Designing an antibody Fv against the FDX-ACB domain of phenylalanine--tRNA ligase

The target is the FDX-ACB domain of the phenylalanine--tRNA ligase beta subunit from Buchnera aphidicola subsp. Acyrthosiphon pisum: SKFPTVRRDIAILISEEIAAYNVIEQCKIFFINEKVEINLFDIYAYKESHNHKKSLGISFIFQNKKRTFQDNEINLMIDDCIGVLQKKFQAVLR

The starting Fv is: VH: QVQLVQSGAEVKKPGASVKVSCKASGYAFDDEFVHWVRQAPGQGLEWMGYIFPVVGLAKYNEKFRGKATMTSDTSASTAYMELSSLRSDDTAVYYCARIDLKAKGLGYWGQGTTVTVSS VL: DIVMTQSPSTLSASVGDRVTITCKASQDDDDDVAWYQQKPGKAPKLLISDDDTVQSGVPSRFSGSGSGTEFTLTISSLQPDDFATYFCQQYSGKLSTFGQGTKLEIK

Predicted structure:
């Protein structure tokens, strides 16, 4: 493709009880009709607590083969997705 | 097993409003977009917008901005679409629909709600 | 905004015929196309998504193809149950556009 990919990464804190798979699946549902690849690239569990949160690093790789995505449209989509994660999983953006 | 059951037909006068409901069953209602599609008599399908129930996020086709308001009640597994300031050209069948996640298309549809606006 | 133009608007055909319905996008935005069948008084039924993915329970005589701005739905051997109106739909992001429809009538 002649059009660049655009990558956005977020890091969120969630309860250890929540499976990372569920978070990634919710992101995939939110972006079901978008040309975006969604990957979990990092998990970090805090060593000293069974009740502490864990951190998930999630990447979003946007590419349209016929045009360049604009930063503001991507940022809006990401912000909306974060809102869903905050509501459903009590996620806290890092 | 996914079902979308819409409210019954409505006859309204110009200037009134109408609120169409779409009750969902067989899936996790608040995790999925609910789309609304209009079909005027003898005409094709026209996408109106969607709501994402978990956060109440609604997006509209610009043609319907200010005319349609999409909401949801997650405790009742029900999406709503309200049309304000009705005109005769709002006469149509209004459908709710949901994406089939495997198909990535609108695989589940309500039965449609006929709204008739007449003087 | 993307406009989806279907052709023909009406198609008359006989049982056993091979028919092709075309949908053309006003611009190439790397979006996929879905196809729907609608019978009078009924909600649309999804037949094909992602240009060529035939849905479960849809007869194998239905197929889809296309790329760029031009997409087709083909029925290889028309059956009585296939007389209906057909719509294409292109998704662009979370916004969606339907073609105006093609009415398939018995000759």
């Amino acid at each position: 493709s002649k059009f660049p990919t655009v990558r956005r990464d977020i890091a969120i804190l969630i309860s250890e009880e929540i499976a990372a798979y569920n978070v990634i699946e919710q992101c995939k549902i939110f972006f079901i009709n978008e040309k975006v690849e969604i990957n979990l690239f990092d998990i970090y569990a805090y060593k000293e607590s069974h009740n502490h949160k864990k951190s998930l690093g999630i990447s979003f790789i946007f590419q349209n083969k016929k045009r360049t995505f604009q930063d503001n449209e991507i940022n809006l989509m990401i912000d909306d997705c974060i809102g869903v994660l905050q509501k459903k999983f009590q996620a806290v953006l890092r | 097993q996914v079902q979308l059951v819409q409210s019954g037909a409505e006859v309204k006068k110009p200037g009134a409003s109408v609120k169409v409901s779409c009750k969902a069953s067989g899936y996790a209602f608040d995790d999925e977009f609910v789309h609304w599609v209009r079909q005027a008599p003898g005409q094709g399908l026209e996408w109106m917008g969607y709501i994402f129930p978990v956060v109440g996020l609604a997006k509209y086709n610009e043609k319907f901005r200010g005319k349609a308001t999409m909401t949801s009640d997650t405790s009742a597994s029900t999406a709503y679409m309200e049309l304000s300031s009705l005109r005769s050209d709002d006469t149509a069948v209004y459908y709710c629909a949901r994406i089939d996640l495997k198909a990535k298309g609108l695989g589940y549809w309500g039965q449609g709600t006929t709204v008739t606006v007449s003087s | 905004d993307i406009v989806m133009t279907q052709s023909p608007s009406t198609l008359s055909a006989s049982v056993g015929d091979r028919v092709t319905i075309t949908c053309k996008a006003s611009q190439d935005d790397d979006d996929d196309v879905a196809w729907y069948q609608q019978k009078p008084g009924k909600a649309p039924k999804l037949l094909i998504s992602d240009d060529d993915t035939v849905q479960s329970g849809v007869p194998s005589r239905f197929s889809g193809s296309g790329s760029g701005t031009e997409f087709t739905l083909t029925i290889s051997s028309l059956q009585p149950d296939d007389f209906a109106t057909y719509f294409c739909q292109q998704y662009s992001g979370k916004l969606s556009t339907f073609g105006q429809g093609t009415k398939l009538e018995i000759k």

Binder residues carry H: or L: for the heavy or light chain, target residues have no prefix, and numbering is sequential along each chain. All structures here are models, and every effect on binding is a computed estimate that no experiment has tested.

The site has two parts. The heavy chain covers a hydrophobic patch formed by helical I29, F30 and V84 and the loop residue I32, with D80, K87 and K88 at its rim. The light chain meets polar loops: the aspartates of CDR-L1 face K35 and the stretch from N64 to R67, while CDR-L3 reaches N33 and E34. Each round mutates the parent, meaning the best design so far, and is judged against it.

Round 1. H:L57K replaces a leucine lying against F30 and D80, and L:Y91R a tyrosine resting on N33. Predicted binding is far weaker, and the Fv has no reliable placement. A new charge may suit either packing site poorly, but the effects cannot be separated.

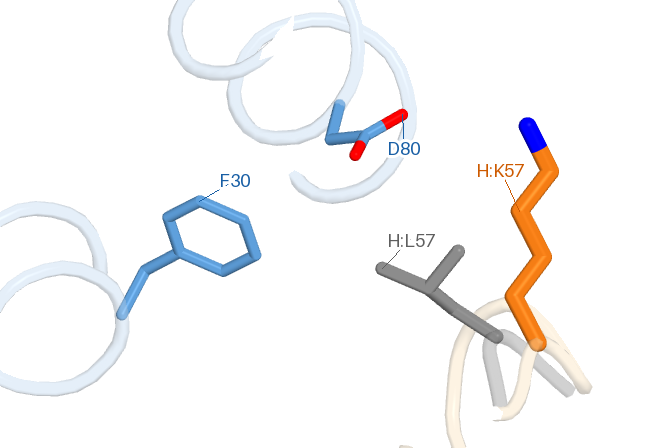
H:L57K beside F30 and D80, with the old side chain gray, the new one orange and target residues blue. Here and below, any dashes link polar atoms that lie close in one sampled model; the text counts only contacts that most of the models share.

Round 2. H:L101M changes the leucine touching I29 and I32. With it, L:K94L removes a lysine that contacts F30, hydrogen-bonds to its backbone and forms a salt bridge with E34. The pair is predicted to be strongly deleterious. No dependable pose emerges, so lost charge pairing and a poorer fit of flexible methionine both remain conjectures.

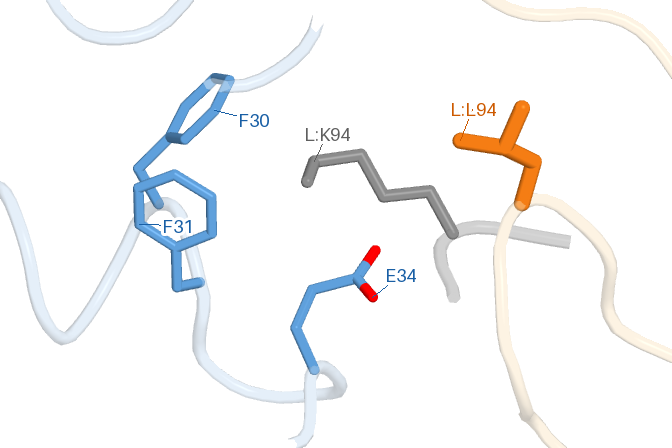
L:K94L with F30, F31 and E34 of the target.

Round 3. L:D30Y replaces an aspartate hydrogen-bonded to K35 and K65, and L:K94Y replaces the lysine at F30 and E34. Together they are expected to reduce affinity. L:Y94 finds M77 and a hydrogen bond to D80, and L:S92 bonds to R67, but L:Y30 only grazes K66 and R67. L:D28 also lets go of K66, and L:D29 of N64, so a loosened CDR-L1 probably outweighs the gains.

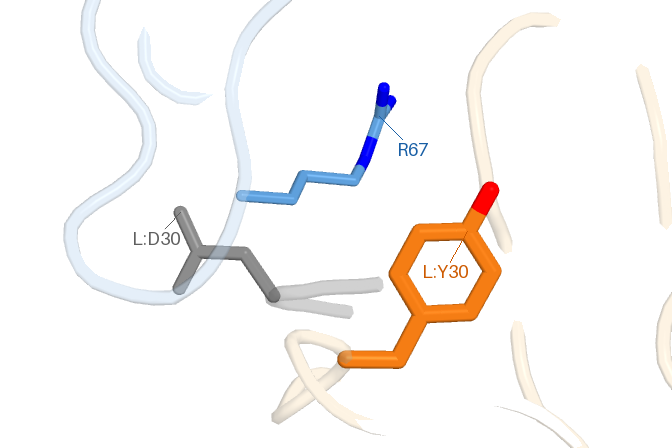
L:D30Y shown with the target's R67.

Round 4. H:V54I enlarges a valine that sits on V84 and K87, with a backbone hydrogen bond to the latter, while L:S92Y changes a serine with no lasting contact. The modelled interface improves, and this design becomes the parent. H:I54 gives up the hydrogen bond but extends its packing to K88, and L:Y92 lies against R67 and hydrogen-bonds to it. Either larger side chain could help by covering the long stem of a basic residue.

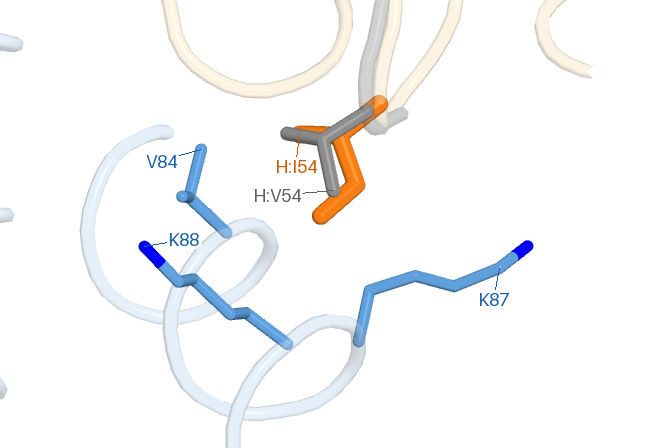
H:V54I among V84, K87 and K88.

Round 5. H:I54Y alters the contact with V84, K87 and K88, L:D30W that with K35 and K65, and L:Y91N that with N33. The combination is expected to reduce affinity sharply, and the model cannot settle on a binding mode. The new rings may crowd their sites, or asparagine may be too small to stand in for tyrosine.

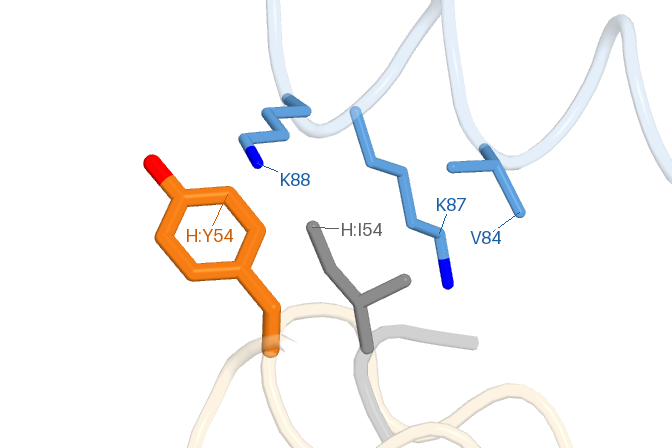
H:I54Y with V84, K87 and K88.

Round 6. H:F52Y adds a hydroxyl to the ring lying on F30 and V84, and L:Y91P replaces the tyrosine at N33. Predicted binding is much weaker, with no trustworthy complex to inspect. Burying a hydroxyl could be costly, as could a proline that removes the ring and constrains CDR-L3.

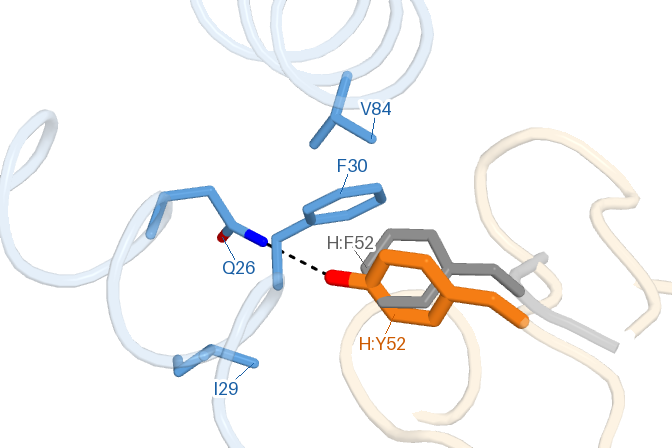
H:F52Y near Q26, I29, F30 and V84.

Round 7. H:D31L removes an aspartate salt-bridged to K88, and L:K94F removes the lysine salt-bridged to E34. The pair is predicted to be roughly neutral, and the parent stays. H:L31 keeps its backbone hydrogen bond to Q26 and leans on Q26 and K88. L:F94 nestles among F30, F31, E34 and M77, and the L:G93 backbone gains a bond to E34. Added packing seems to offset the lost charge pairing.

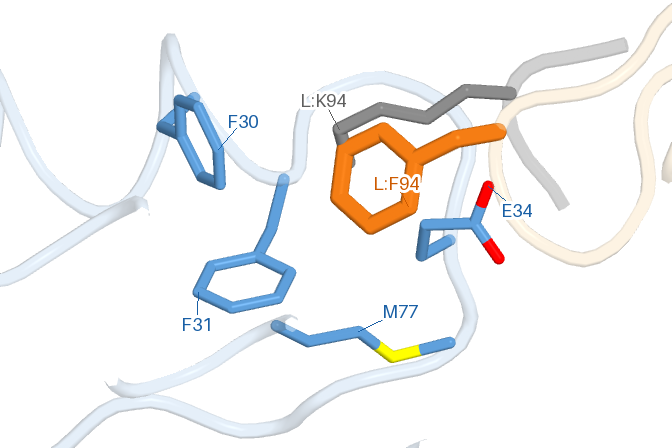
L:K94F beside F30, F31, E34 and M77.

Round 8. H:L101V, on its own, shortens the CDR-H3 leucine that rests on I29 in this parent. The modelled interface deteriorates badly. Valine scarcely reaches I29 or I32, and the backbone hydrogen bonds from H:D31 to Q26 and from H:K104 to N33 disappear. Leucine's length and shape apparently help seat the neighbouring loops, so hydrophobicity alone is not enough.

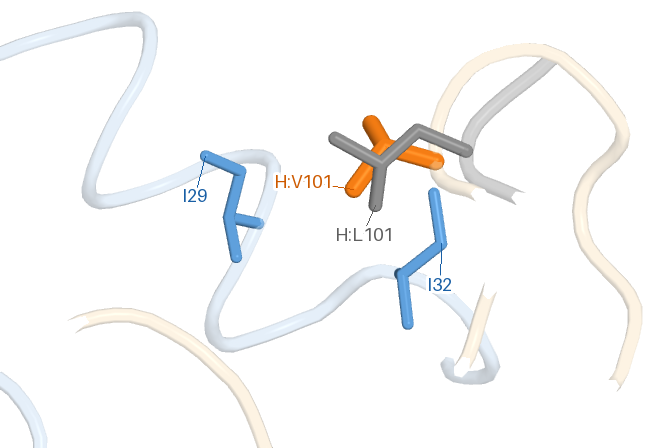
H:L101V opposite I29 and I32.

Round 9. H:D31P replaces the aspartate contacting Q26 and K88, and L:D28Y the one lying against K66. These mutations are predicted to be highly deleterious. H:P31 retains only the backbone bond to Q26, and L:Y28 merely brushes K66. L:D31 gains a salt bridge to K65, but L:D30 loses its packing there and H:K104 its bond to N33. Since leucine was tolerated at H:31 in round 7, proline's rigidity or the light-chain mutation may matter more than the missing K88 salt bridge.

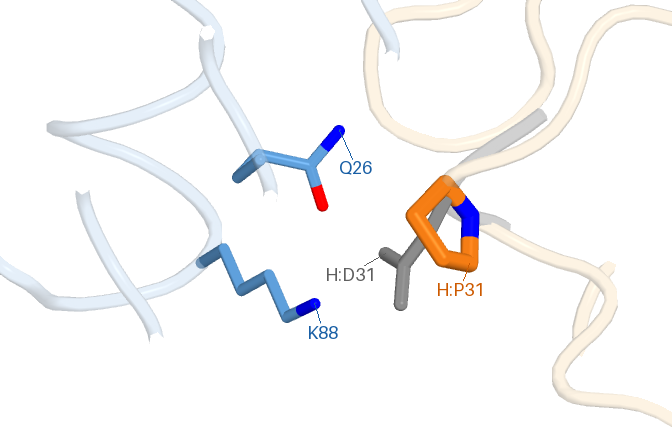
H:D31P with Q26 and K88.

Round 10. H:E32K reverses a charge at the fringe of I29, H:F33L removes a ring lying on F30 and I32, and H:L57G deletes the side chain against F30 and D80. Predicted binding is far weaker, and the docking becomes uncertain. Stripping hydrophobic cover from F30 is a plausible cause, though the charge reversal may contribute.

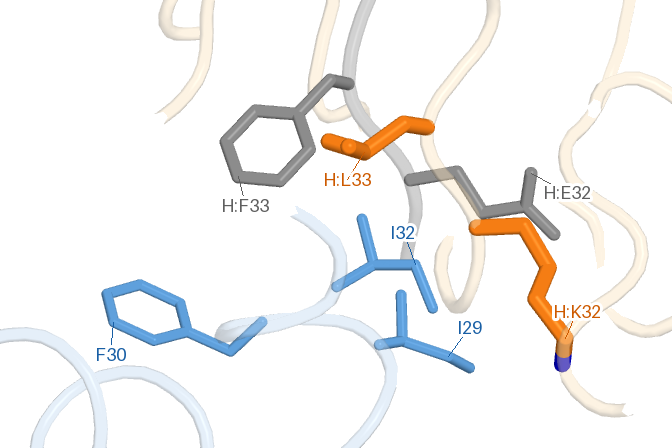
H:F33L and H:E32K near I29, F30 and I32.

Round 11. H:I54Q alone puts an amide where isoleucine meets V84, K87 and K88. It is expected to reduce affinity greatly, and no convincing pose remains. Despite the nearby charges, this position seems to need a nonpolar partner for V84 and the lysine stems.

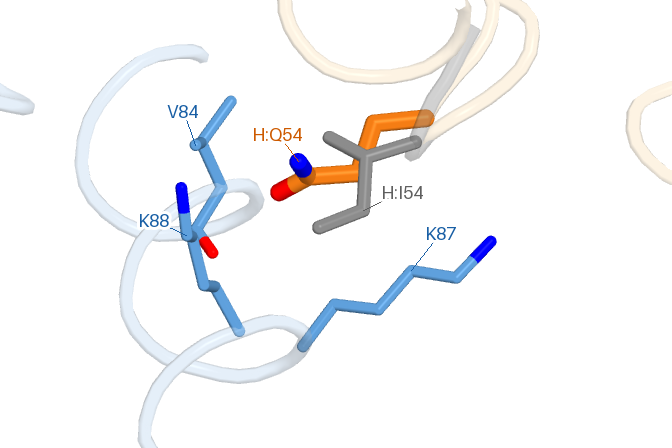
H:I54Q alongside V84, K87 and K88.

Round 12. H:L101D swaps the leucine on I29 for a similarly branched acid. The mutation is predicted to be severely deleterious, leaving the Fv without a well-defined position. A carboxylate would probably have to shed water against a nonpolar surface that offers nothing in return.

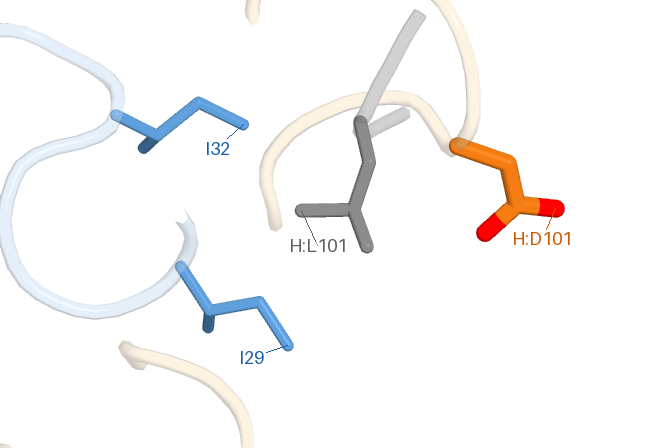
H:L101D with I29 and I32.

Round 13. H:D30A trims a CDR-H1 aspartate that makes no persistent contact with the target. Predicted binding is stronger, and the mutation is carried forward. Alanine makes no steady contact either, and the differences appear in the light chain: L:D30 gains packing on N64, L:Y92 moves from R67 to E34 and K35, and L:K94 loses its backbone bond to E34. The contacts do not clearly explain the gain, which may be indirect.

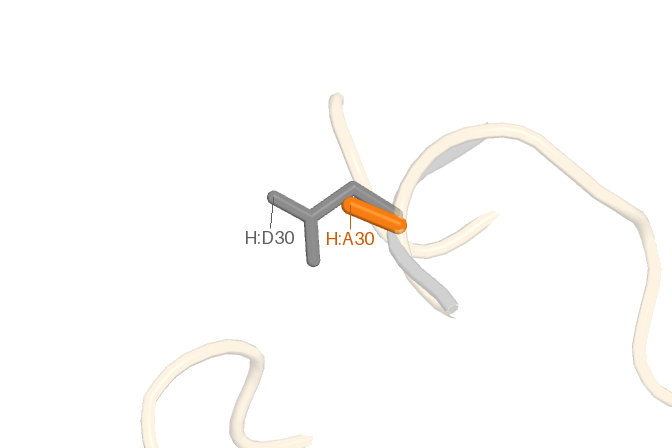
H:D30A, with no target residue close enough to draw.

Round 14. H:L57I exchanges the leucine on F30 and D80 for its isomer. The modelled interface deteriorates markedly. Isoleucine still meets D80 but no longer F30. With size and hydrophobicity nearly unchanged, the likely issue is shape: branching next to the backbone leaves less bulk at the tip, where leucine meets the ring.

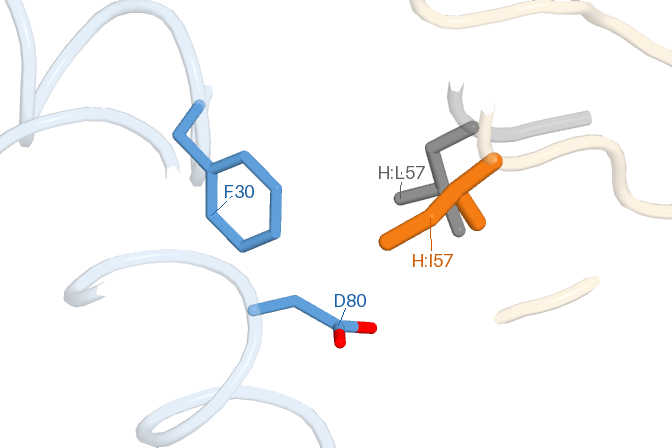
H:L57I beside F30 and D80.

Round 15. H:V55D replaces a valine against V84 and K87, and L:G93D a glycine in glancing contact with N33 and E34. The pair is expected to reduce affinity substantially, and the model yields no credible arrangement. Although H:D55 might pair with K87, it would also bring charge up to V84, and L:D93 may be repelled by E34.

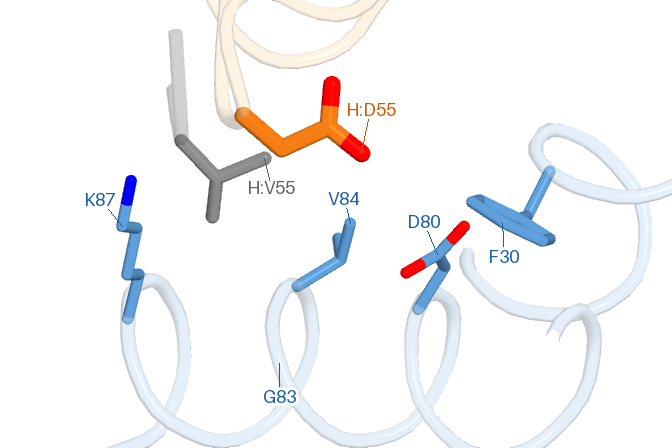
H:V55D with F30, D80, G83, V84 and K87.

Round 16. H:G105A and L:S96W change residues with no stable target contact, and L:G93M changes the glycine skimming N33 and E34. The set is predicted to be beneficial, and all three pass into the parent. L:M93 now lies along R67 and L:W96 against N33, while H:A105 stays off the target. L:Y91 gains packing and a hydrogen bond with E34 as L:Y92 leaves E34 and K35. A fuller CDR-L3 probably fits the polar loops better, though no single mutation can take the credit.

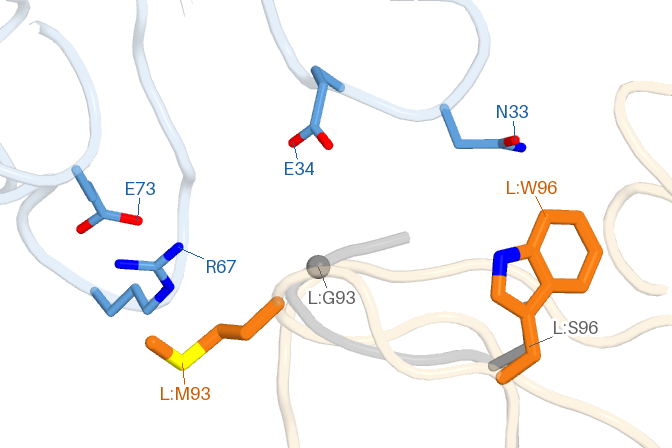
L:G93M and L:S96W with N33, E34, R67 and E73.

Round 17. L:D31S removes an aspartate that only just reaches K35. Predicted binding is essentially unchanged, so the parent is kept. Serine has no regular target contact, and L:Y92 picks up packing on R67. This peripheral charge appears to contribute little.

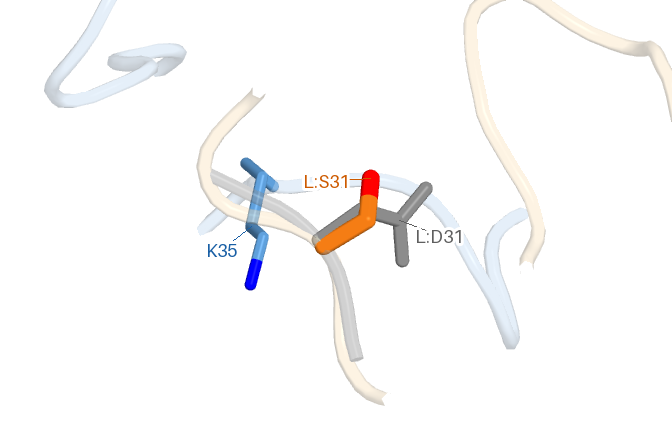
L:D31S and the target's K35.

Round 18. H:F33G deletes the ring on F30 and I32, H:F52W enlarges the ring on F30 and V84, and L:D30S shortens the aspartate engaging K35, N64, K65 and K66. The modelled interface deteriorates steeply. H:W52 adds I29 to its contacts, but H:G33 holds nothing, H:L57 loses F30 and H:I99 loses I32. L:S30 makes only a backbone bond to K66, while L:Y92 engages R67 and L:M93 moves to F69. Tryptophan apparently cannot make up for a hollowed core and a looser CDR-L1.

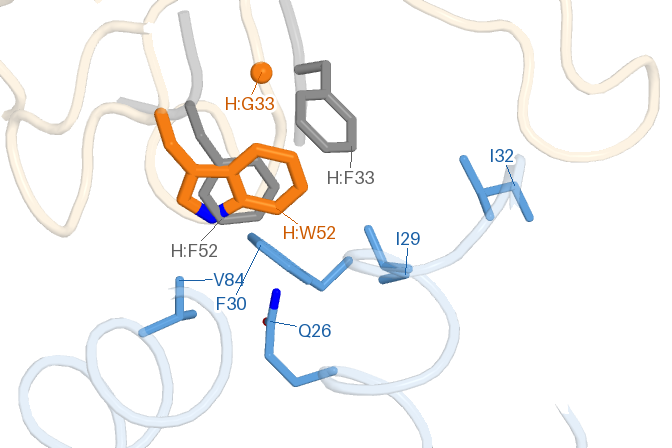
H:F52W and H:F33G with Q26, I29, F30, I32 and V84.

The best design overall comes from round 16 and carries H:D30A, H:V54I, H:G105A, L:S92Y, L:G93M and L:S96W. Its predicted binding is much stronger than that of the starting Fv, and its interface is modelled with confidence.

Its sequence is: VH: QVQLVQSGAEVKKPGASVKVSCKASGYAFADEFVHWVRQAPGQGLEWMGYIFPIVGLAKYNEKFRGKATMTSDTSASTAYMELSSLRSDDTAVYYCARIDLKAKALGYWGQGTTVTVSS VL: DIVMTQSPSTLSASVGDRVTITCKASQDDDDDVAWYQQKPGKAPKLLISDDDTVQSGVPSRFSGSGSGTEFTLTISSLQPDDFATYFCQQYYMKLWTFGQGTKLEIK

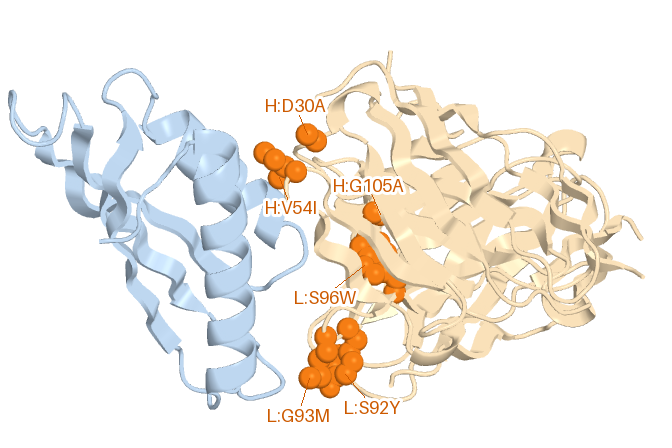
The final complex, with the target pale blue, the binder pale orange and the side chains that differ from the start as orange spheres.

Against this target, the predictions favor a closely fitted hydrophobic surface over I29, F30, I32 and V84. That means aromatic rings at H:33 and H:52, compact aliphatic side chains at H:54 and H:55, and leucine at H:57 and H:101. The evidence is cleanest at H:54, H:57 and H:101, each of which was mutated alone, and the rest is inferred from contacts and combined mutations.

On the polar loops, the predictions favor keeping aspartate at L:28 and L:30 against the lysines, tyrosine at L:91 against N33 and E34, and the H:K104 backbone bond to N33. Larger side chains at L:92, L:93 and L:96 accompany predicted gains, and alanine is preferred to aspartate at H:30. The rim looks more forgiving: L:31 can lose its charge, and the salt bridges of H:31 and L:94 can be traded together for good packing. The changes to avoid are charged or polar groups on the hydrophobic patch, smaller side chains over F30, bulky rings in place of the contacting CDR-L1 aspartates, and even conservative swaps that shorten or rebranch the core leucines.